# Designing a minibinder against the PRC barrel domain of RimM

The target was the PRC barrel domain of RimM, a ribosome maturation factor from Bifidobacterium longum.

Target sequence: ADEWYPKDLIGLEARLVEGNGLGLPAGQVVGKVVDVVDSPAQSLLKIRLTEPVVTGQNSKGEDVVEKTALVPFVEALVPDIDLEEQYLTLDPPGGL

The site spanned several strands and their neighboring loops, and the starting binder, 63 residues long, met it with strands, loops and a helix.

Starting binder: SLVTILVRRNPKDPGYYVIRAVDEDGNVMAVPVPAKLFTDEVVESFTEVLLREIEELRRRRAQ

Predicted starting complex, target first:
């Protein structure tokens, strides 16, 4: 069955799929799942990134860097989960 | 503090929307949403999450 408990997802390594929207290598590790945010409409994965990303600029012109990404837990964005090897895959769109 | 919520269709990937929370200091929290899941209920729920996350980020930076 394709059912997973939140406790099974926390700690999984997050790896990019082949052909992802970011244009990065298949299998590249981008972070780990640190939390599953339960929401009535749709659960979200909270992923701590291995490389913090620039998400904007503050009013002083300094880059704003974020160490966490939020990813809806849906097949389109999370195509694969491998509990034996302790990873899941991400298929993020470009332009984020 | 003032937080602005922006909802836009992703111009590089029209199969997705992006919900962004931006505060007065330029802190940003965002979540992509596949278009087929883009409902009022999802937007409302994800907006509440983004508001909490950006507030938590502000608290960490104030220390």
């Amino acid at each position: 069955a394709d059912e997973w408990y939140p406790k099974d997802l926390i700690g999984l390594e997050a790896r990019l799929v082949e052909g992802n929207g970011l244009g990065l290598p298949a299998g590249q590790v981008v972070g780990k799942v640190v939390d599953v945010v339960d929401s009535p409409a749709q659960s979200l994965l909270k992923i701590r990134l291995t490389e913090p990303v620039v998400t904007g600029q503050n009013s002083k012109g300094e880059d704003v860097v974020e160490k966490t990404a939020l990813v809806p837990f849906v097949e389109a964005l999370v195509p694969d989960i491998d509990l034996e090897e302790q990873y899941l895959t991400l298929d993020p769109p470009g332009g984020l | 503090s003032l937080v602005t919520i922006l909802v836009r269709r992703n111009p590089k990937d029209p199969g997705y929307y992006v919900i962004r929370a931006v505060d007065e200091d330029g802190n940003v929290m965002a979540v992509p949403v596949p278009a087929k899941l883009f409902t009022d209920e999802v937007v409302e729920s994800f907006t509440e999450v983004l508001l909490r996350e950006i507030e938590e980020l502000r608290r960490r930076r104030a220390q």

Every structure and every change in binding was a computer prediction, and nothing was measured. Each variant was built on the running best and compared with it.

## 1. A30Y/P34I/V42Y

A30Y/P34I/V42Y ranked far worse, with no reliable binding pose. In the starting binder, A30 had grazed target L70, P34 had rested on target L77, and V42 on target A41. Two new aromatic rings may have crowded the interface, or losing proline may have loosened the third strand.

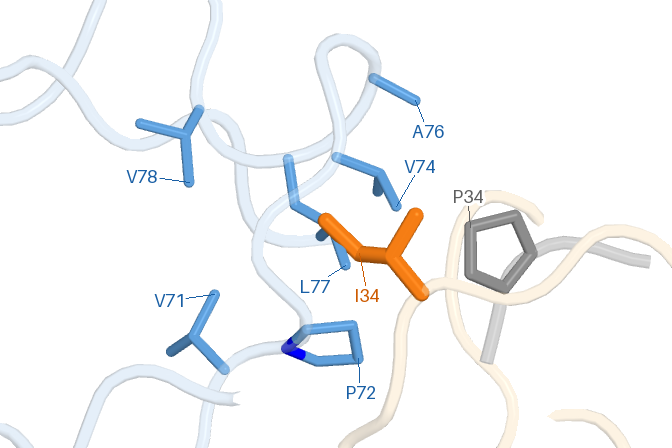
P34I overlaid on the earlier pose near target V74 and L77, with the old side chain gray, the new one orange and target residues blue. Throughout, dashed lines are the polar contacts of just the one model drawn; the text counts only contacts that most of the models share.

## 2. F46I/V49Y/E56A/R61T

Predicted binding was weaker with F46I/V49Y/E56A/R61T, all in the binder's helix. F46 had covered target Q42, L44 and P72, whereas isoleucine reached only L44. Binder E56 lost its salt bridge to target K46, and R61 its hydrogen bond to the backbone of target V65. The new Y49 added target L70, but apparently that did not compensate.

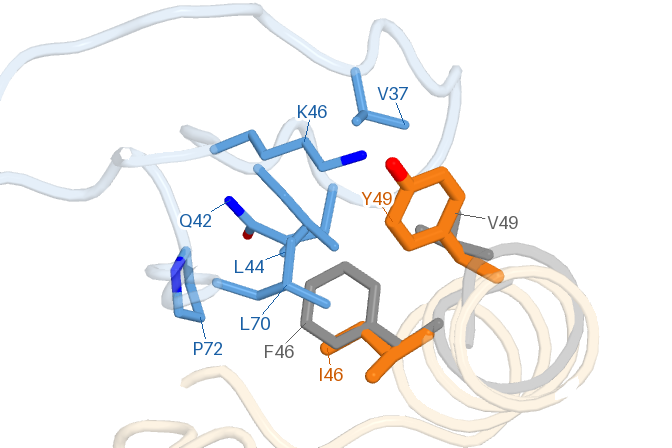
V49Y and F46I near target V37, Q42, L44, L70 and P72.

## 3. A30R/V42L/E48G

A30R/V42L/E48G improved predicted binding and became the running best. The new side chains explained little: R30 only brushed target T55, L70 and L96, L42 loosened the contact with target A41, and position 48 stayed off the interface. A small repositioning may have helped, since binder V31 gained target L44 and binder S45 gained packing and a hydrogen bond at target A41.

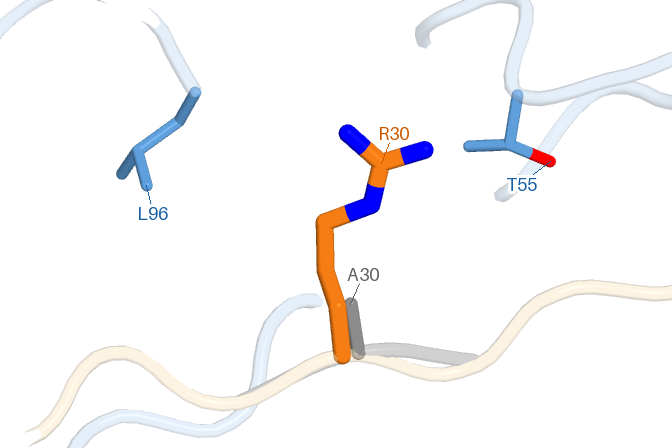
A30R beside target T55 and L96.

## 4. N10H/G26E/R30I/E53L

With N10H/G26E/R30I/E53L, predicted binding was greatly reduced, and no convincing complex emerged. The binder's N10 had hydrogen-bonded to the backbone of target G94, and its E53 had paired with target K46. Leucine cannot form that salt bridge, one plausible cause among four simultaneous changes.

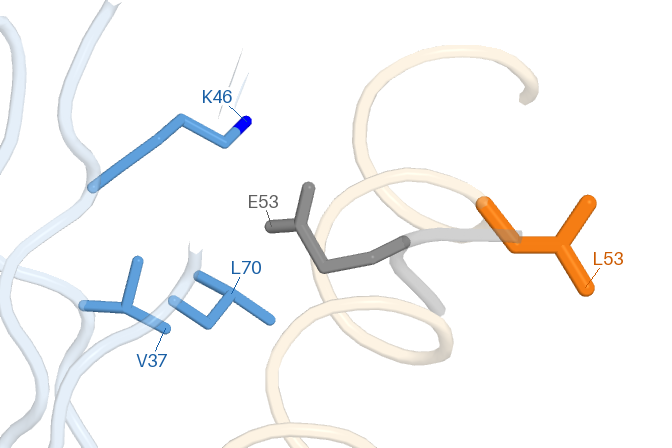
E53L overlaid on the earlier pose near target V37, K46 and L70.

## 5. D25K/V28A/M29P/L37T

D25K/V28A/M29P/L37T left predicted binding essentially unchanged and was not kept. Binder position 29 gave up target L70 and position 37 gave up target V74, while A28 settled against target T55 and K25 made only glancing contacts. The lost packing was either dispensable or offset by the gains.

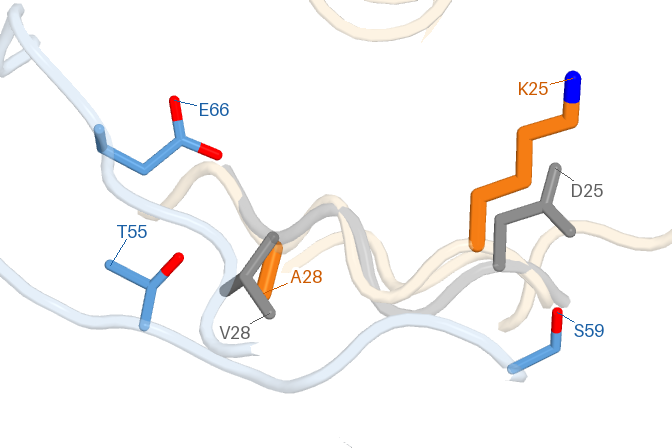
V28A and D25K near target T55, S59 and E66.

## 6. L6T/K12A/M29R/S45D

L6T/K12A/M29R/S45D was predicted to bind more tightly and became the running best. On the binder's third strand, R29 kept methionine's contact with target L70 while adding hydrogen bonds to target T68 and a salt bridge to target E66, which binder R30 now joined. Arginine suits such a mixed surface, having a hydrocarbon stem and a charged tip.

In the helix, D45 preserved serine's hydrogen bonds to target S39 and A41 and added packing on P40. Binder A12 eased away from target G95, and position 6 remained outside the interface. The richer polar network probably helped, though no mutation was tested alone.

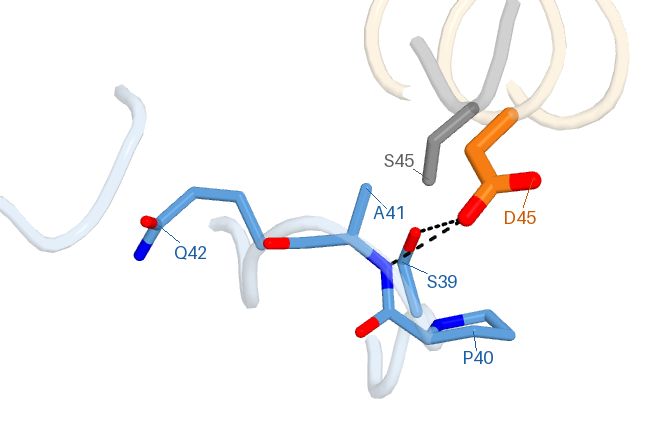
S45D beside target S39, P40, A41 and Q42.

## 7. N10I/D45F/E53Q

N10I/D45F/E53Q was predicted to be very damaging. Binder I10 traded its hydrogen bond to target G94 for packing on P93, G95 and L96. Binder F45 lay against target S39 and A41 without hydrogen bonding, and Q53 reduced the salt bridge with target K46 to a neutral hydrogen bond. Added nonpolar contact seemed a poor exchange for these polar anchors.

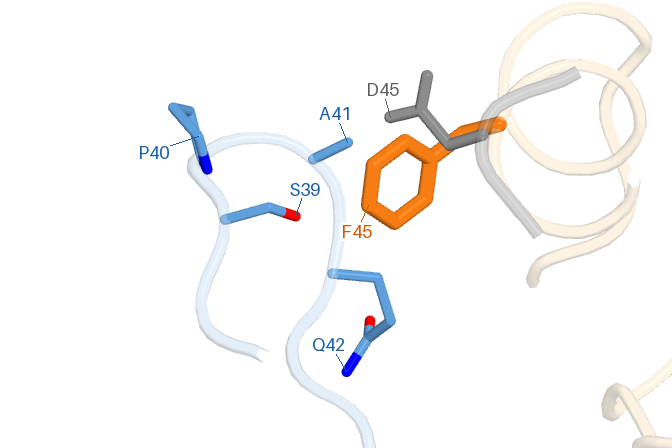
D45F beside target S39, P40, A41 and Q42.

## 8. Y16W/G26A/V31I/D45V

Predicted binding was much weaker for Y16W/G26A/V31I/D45V. The binder's W16 kept target L77 and P93, A26 remained marginal, and I31 added target L44. The clearest loss was at binder position 45, where valine touched target A41 but could not hydrogen-bond to that loop through its side chain. Binder P34 also slipped off target L77.

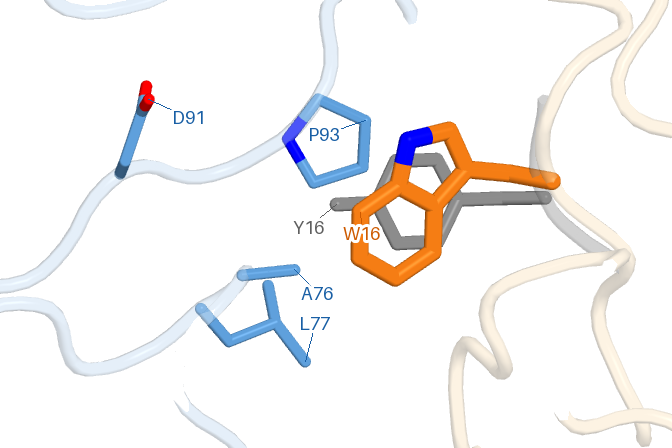
Y16W near target A76, L77, D91 and P93.

## 9. A12K/Y16W/R30I/F46L

A12K/Y16W/R30I/F46L ranked worse. Binder K12 regained target G95 and W16 added target A76, but I30 surrendered arginine's contacts with target E66 and L96, and L46 fell short of target P72. Those losses probably outweighed the gains. As in variant 8, tryptophan at 16 coincided with binder P34 leaving target L77.

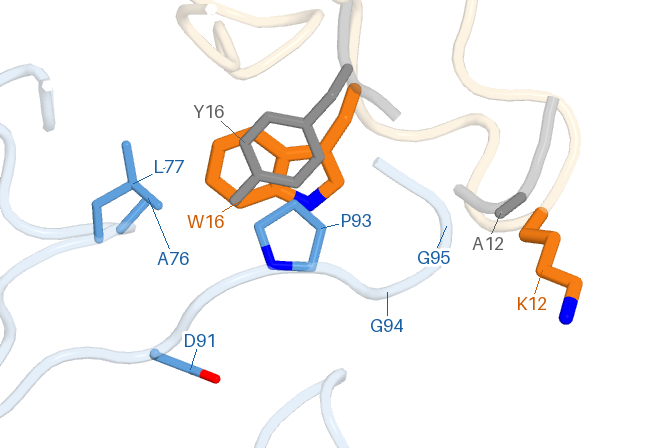
Y16W and A12K near target A76, L77, P93 and G95.

## 10. Y16I/G26I/V28E

Y16I/G26I/V28E reduced predicted binding. In the binder's second strand, I16 held target P93 but no longer reached L77. Binder I26 packed against target V64, while E28 left that valine and brought a negative charge close to target E66. Both repulsion and lost coverage could have contributed.

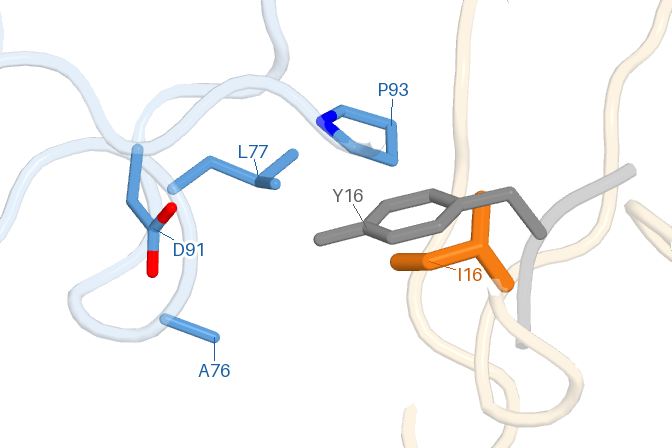
Y16I near target A76, L77, D91 and P93.

## 11. D25S/V31W/P34I

D25S/V31W/P34I ranked far worse and yielded no dependable pose. Binder D25 had been peripheral, but V31 had sat on target L70 and P72, where tryptophan may have been too bulky. P34I again replaced the binder's proline facing target L77, so either strand mutation could have been responsible.

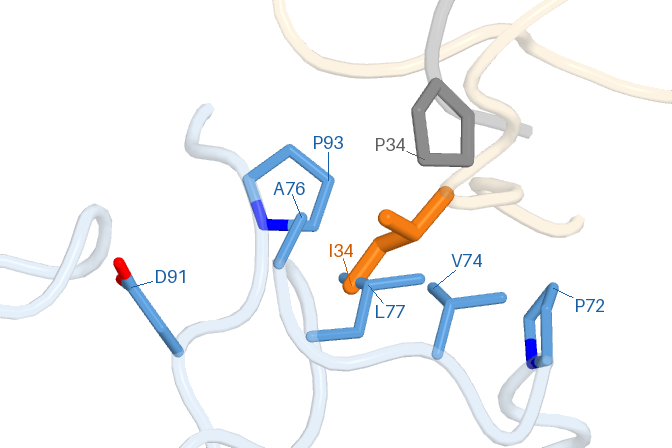
P34I overlaid on the earlier pose near target V74, L77 and P93.

## 12. D13Q/V49T/L50K

For D13Q/V49T/L50K, predicted binding was far weaker, and the binder could not be placed reliably. Its D13 had rested on target P93, its V49 on target V37 and L44, and its L50 lightly on target L70. Bringing a hydroxyl and a charge to this nonpolar helix face probably made it costly to bury.

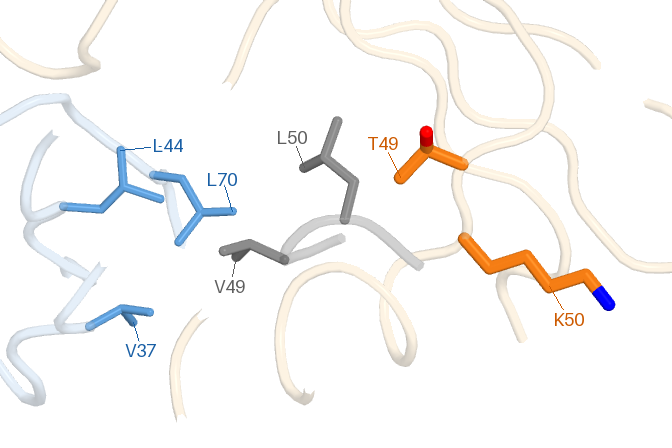
V49T and L50K overlaid on the earlier pose near target V37, L44 and L70.

## 13. D45S/F46Y/L50M

D45S/F46Y/L50M was predicted to be tolerated, without displacing the running best. Binder Y46 retained phenylalanine's contacts with target Q42, L44 and P72 and added a hydrogen bond to the Q42 backbone. That may have balanced binder S45, which here only packed on target P40. Binder M50, like leucine, skimmed target L70.

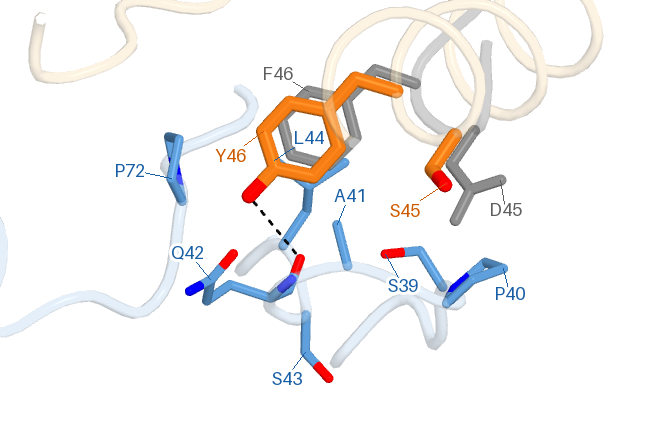
F46Y and D45S near target S39, P40, Q42, L44 and P72.

## 14. E41D/L42F/F46L/E53A

E41D/L42F/F46L/E53A sharply reduced predicted binding, leaving the pose uncertain. Binder positions 41 and 42 had faced target A41. The likelier costs were removing the ring of binder F46 from target Q42, L44 and P72, and the charge of binder E53 from target K46.

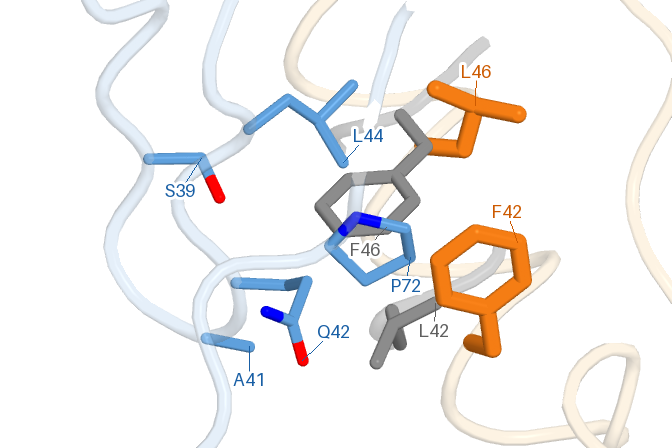
F46L and L42F near target A41, Q42, L44 and P72.

## 15. V28A/E41R/R60A

Predicted binding was stronger with V28A/E41R/R60A, which became the running best. Binder A28 contacted target E66 instead of V64, R41 left target A41 and just brushed P40, and position 60 stayed clear. Binder R29, L42 and E53 gained packing on target T68, A41 and K46, respectively. Yet both salt bridges to target E66 disappeared, so the contacts did not clearly explain the improvement.

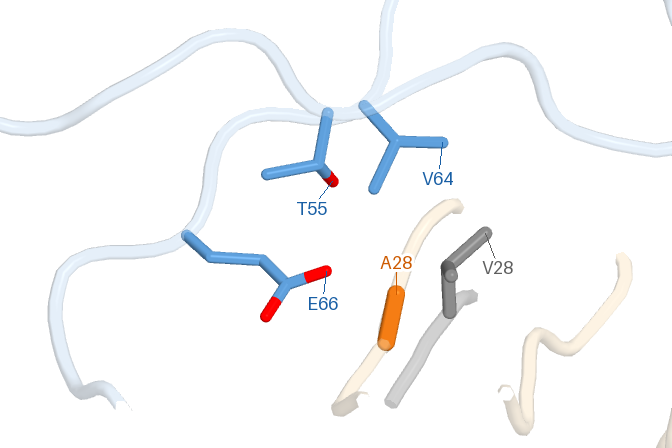
V28A near target T55, V64 and E66.

## 16. G26L/P32G/V49S

G26L/P32G/V49S was predicted to bind more weakly. The binder's P32 had lain against target P72 and L96, and its V49 against target V37 and L44; glycine and serine left only faint contacts. Binder L26 gained nothing firm. R30 recovered its salt bridge to target E66, but that apparently could not replace the lost nonpolar packing.

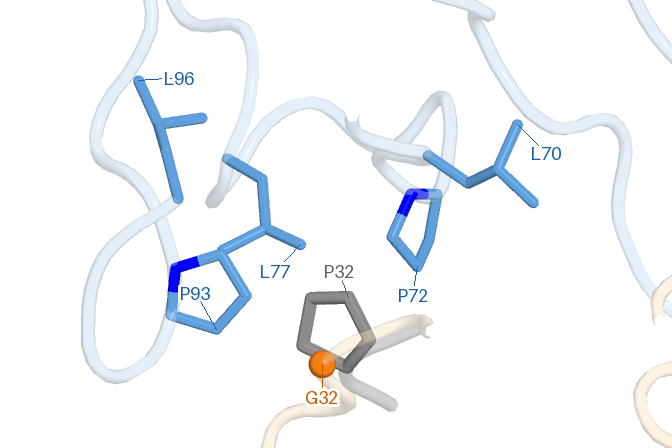
P32G near target L70, P72, P93 and L96.

## 17. R30M/V31W/R41A

R30M/V31W/R41A ranked much worse, with no trustworthy pose. Binder R30 had contacted target T55 and L96, while R41 had hardly participated. Both variants carrying V31W lost their pose, suggesting limited room over target L70 and P72, although other mutations accompanied it each time.

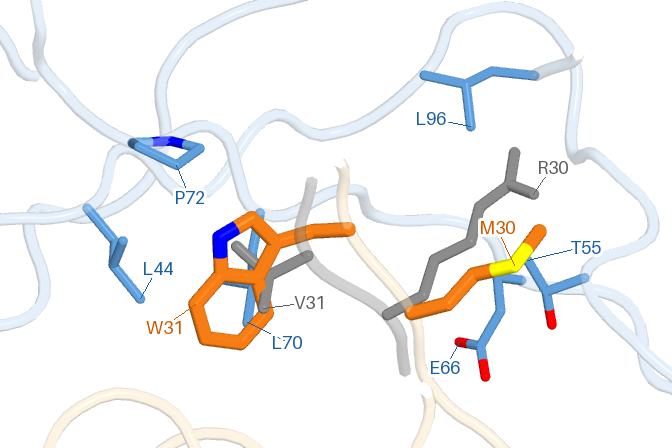
R30M and V31W near target T55, L70, P72 and L96.

## 18. V22L/E24D/L42I

Predicted binding was about the same with V22L/E24D/L42I, which was not kept. Binder position 22 switched from target N58 to V64, D24 lost faint contacts with the target's N58–K60 stretch, and I42 preserved packing on target A41. These positions seemed to accept conservative changes.

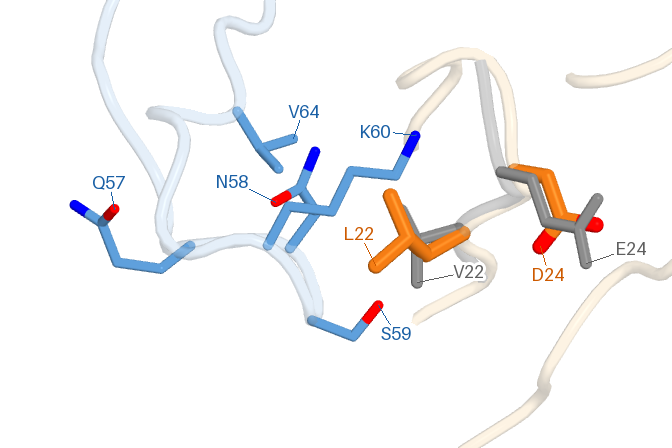
V22L and E24D near target N58, S59, K60 and V64.

## What the predictions favored

The overall best was variant 15, which carried the mutations of variants 3 and 6 along with its own. It ranked far better than the start and had a confidently predicted interface.

Final binder: SLVTITVRRNPADPGYYVIRAVDEDGNARRVPVPAKLFTDRLVEDFTGVLLREIEELRRARAQ

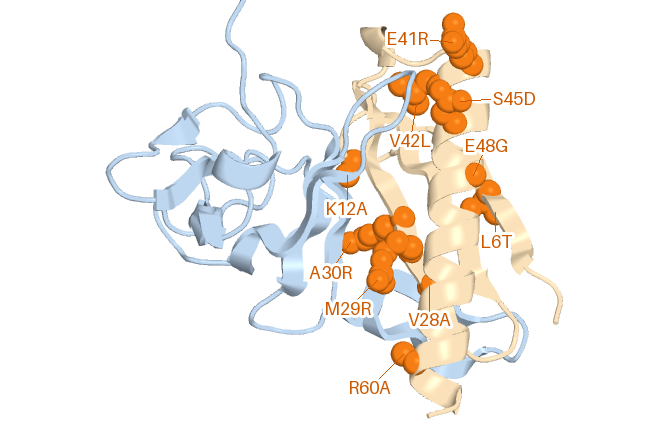
The final complex, with the target pale blue, the binder pale orange and side chains that differ from the start as orange spheres.

Because mutations came in groups, each preference was an inference. The predictions favored a closely fitted nonpolar center: binder V31 and P32 around target L70, P72 and L96, an aromatic ring at binder 46 over target Q42, L44 and P72, and valine at binder 49 against target V37 and L44. Binder Y16 and P34 covered target L77, with Y16 also reaching P93.

Around that center, they favored polar anchors: binder N10 at the backbone of target G94, aspartate or serine at binder 45 by the target's S39–A41 loop, and binder E53 and E56 paired with target K46. Arginines at binder 29 and 30 arrived in improved variants, though their salt bridges did not persist and R29 ended close to the like charge of target K46.

The changes to avoid, by these predictions, were tryptophan at binder 31, loss of proline at 32 or 34, a nonaromatic residue at 46, a polar one at 49, a hydrophobic one at 45, an uncharged one at 53, and an acid at 28 beside target E66.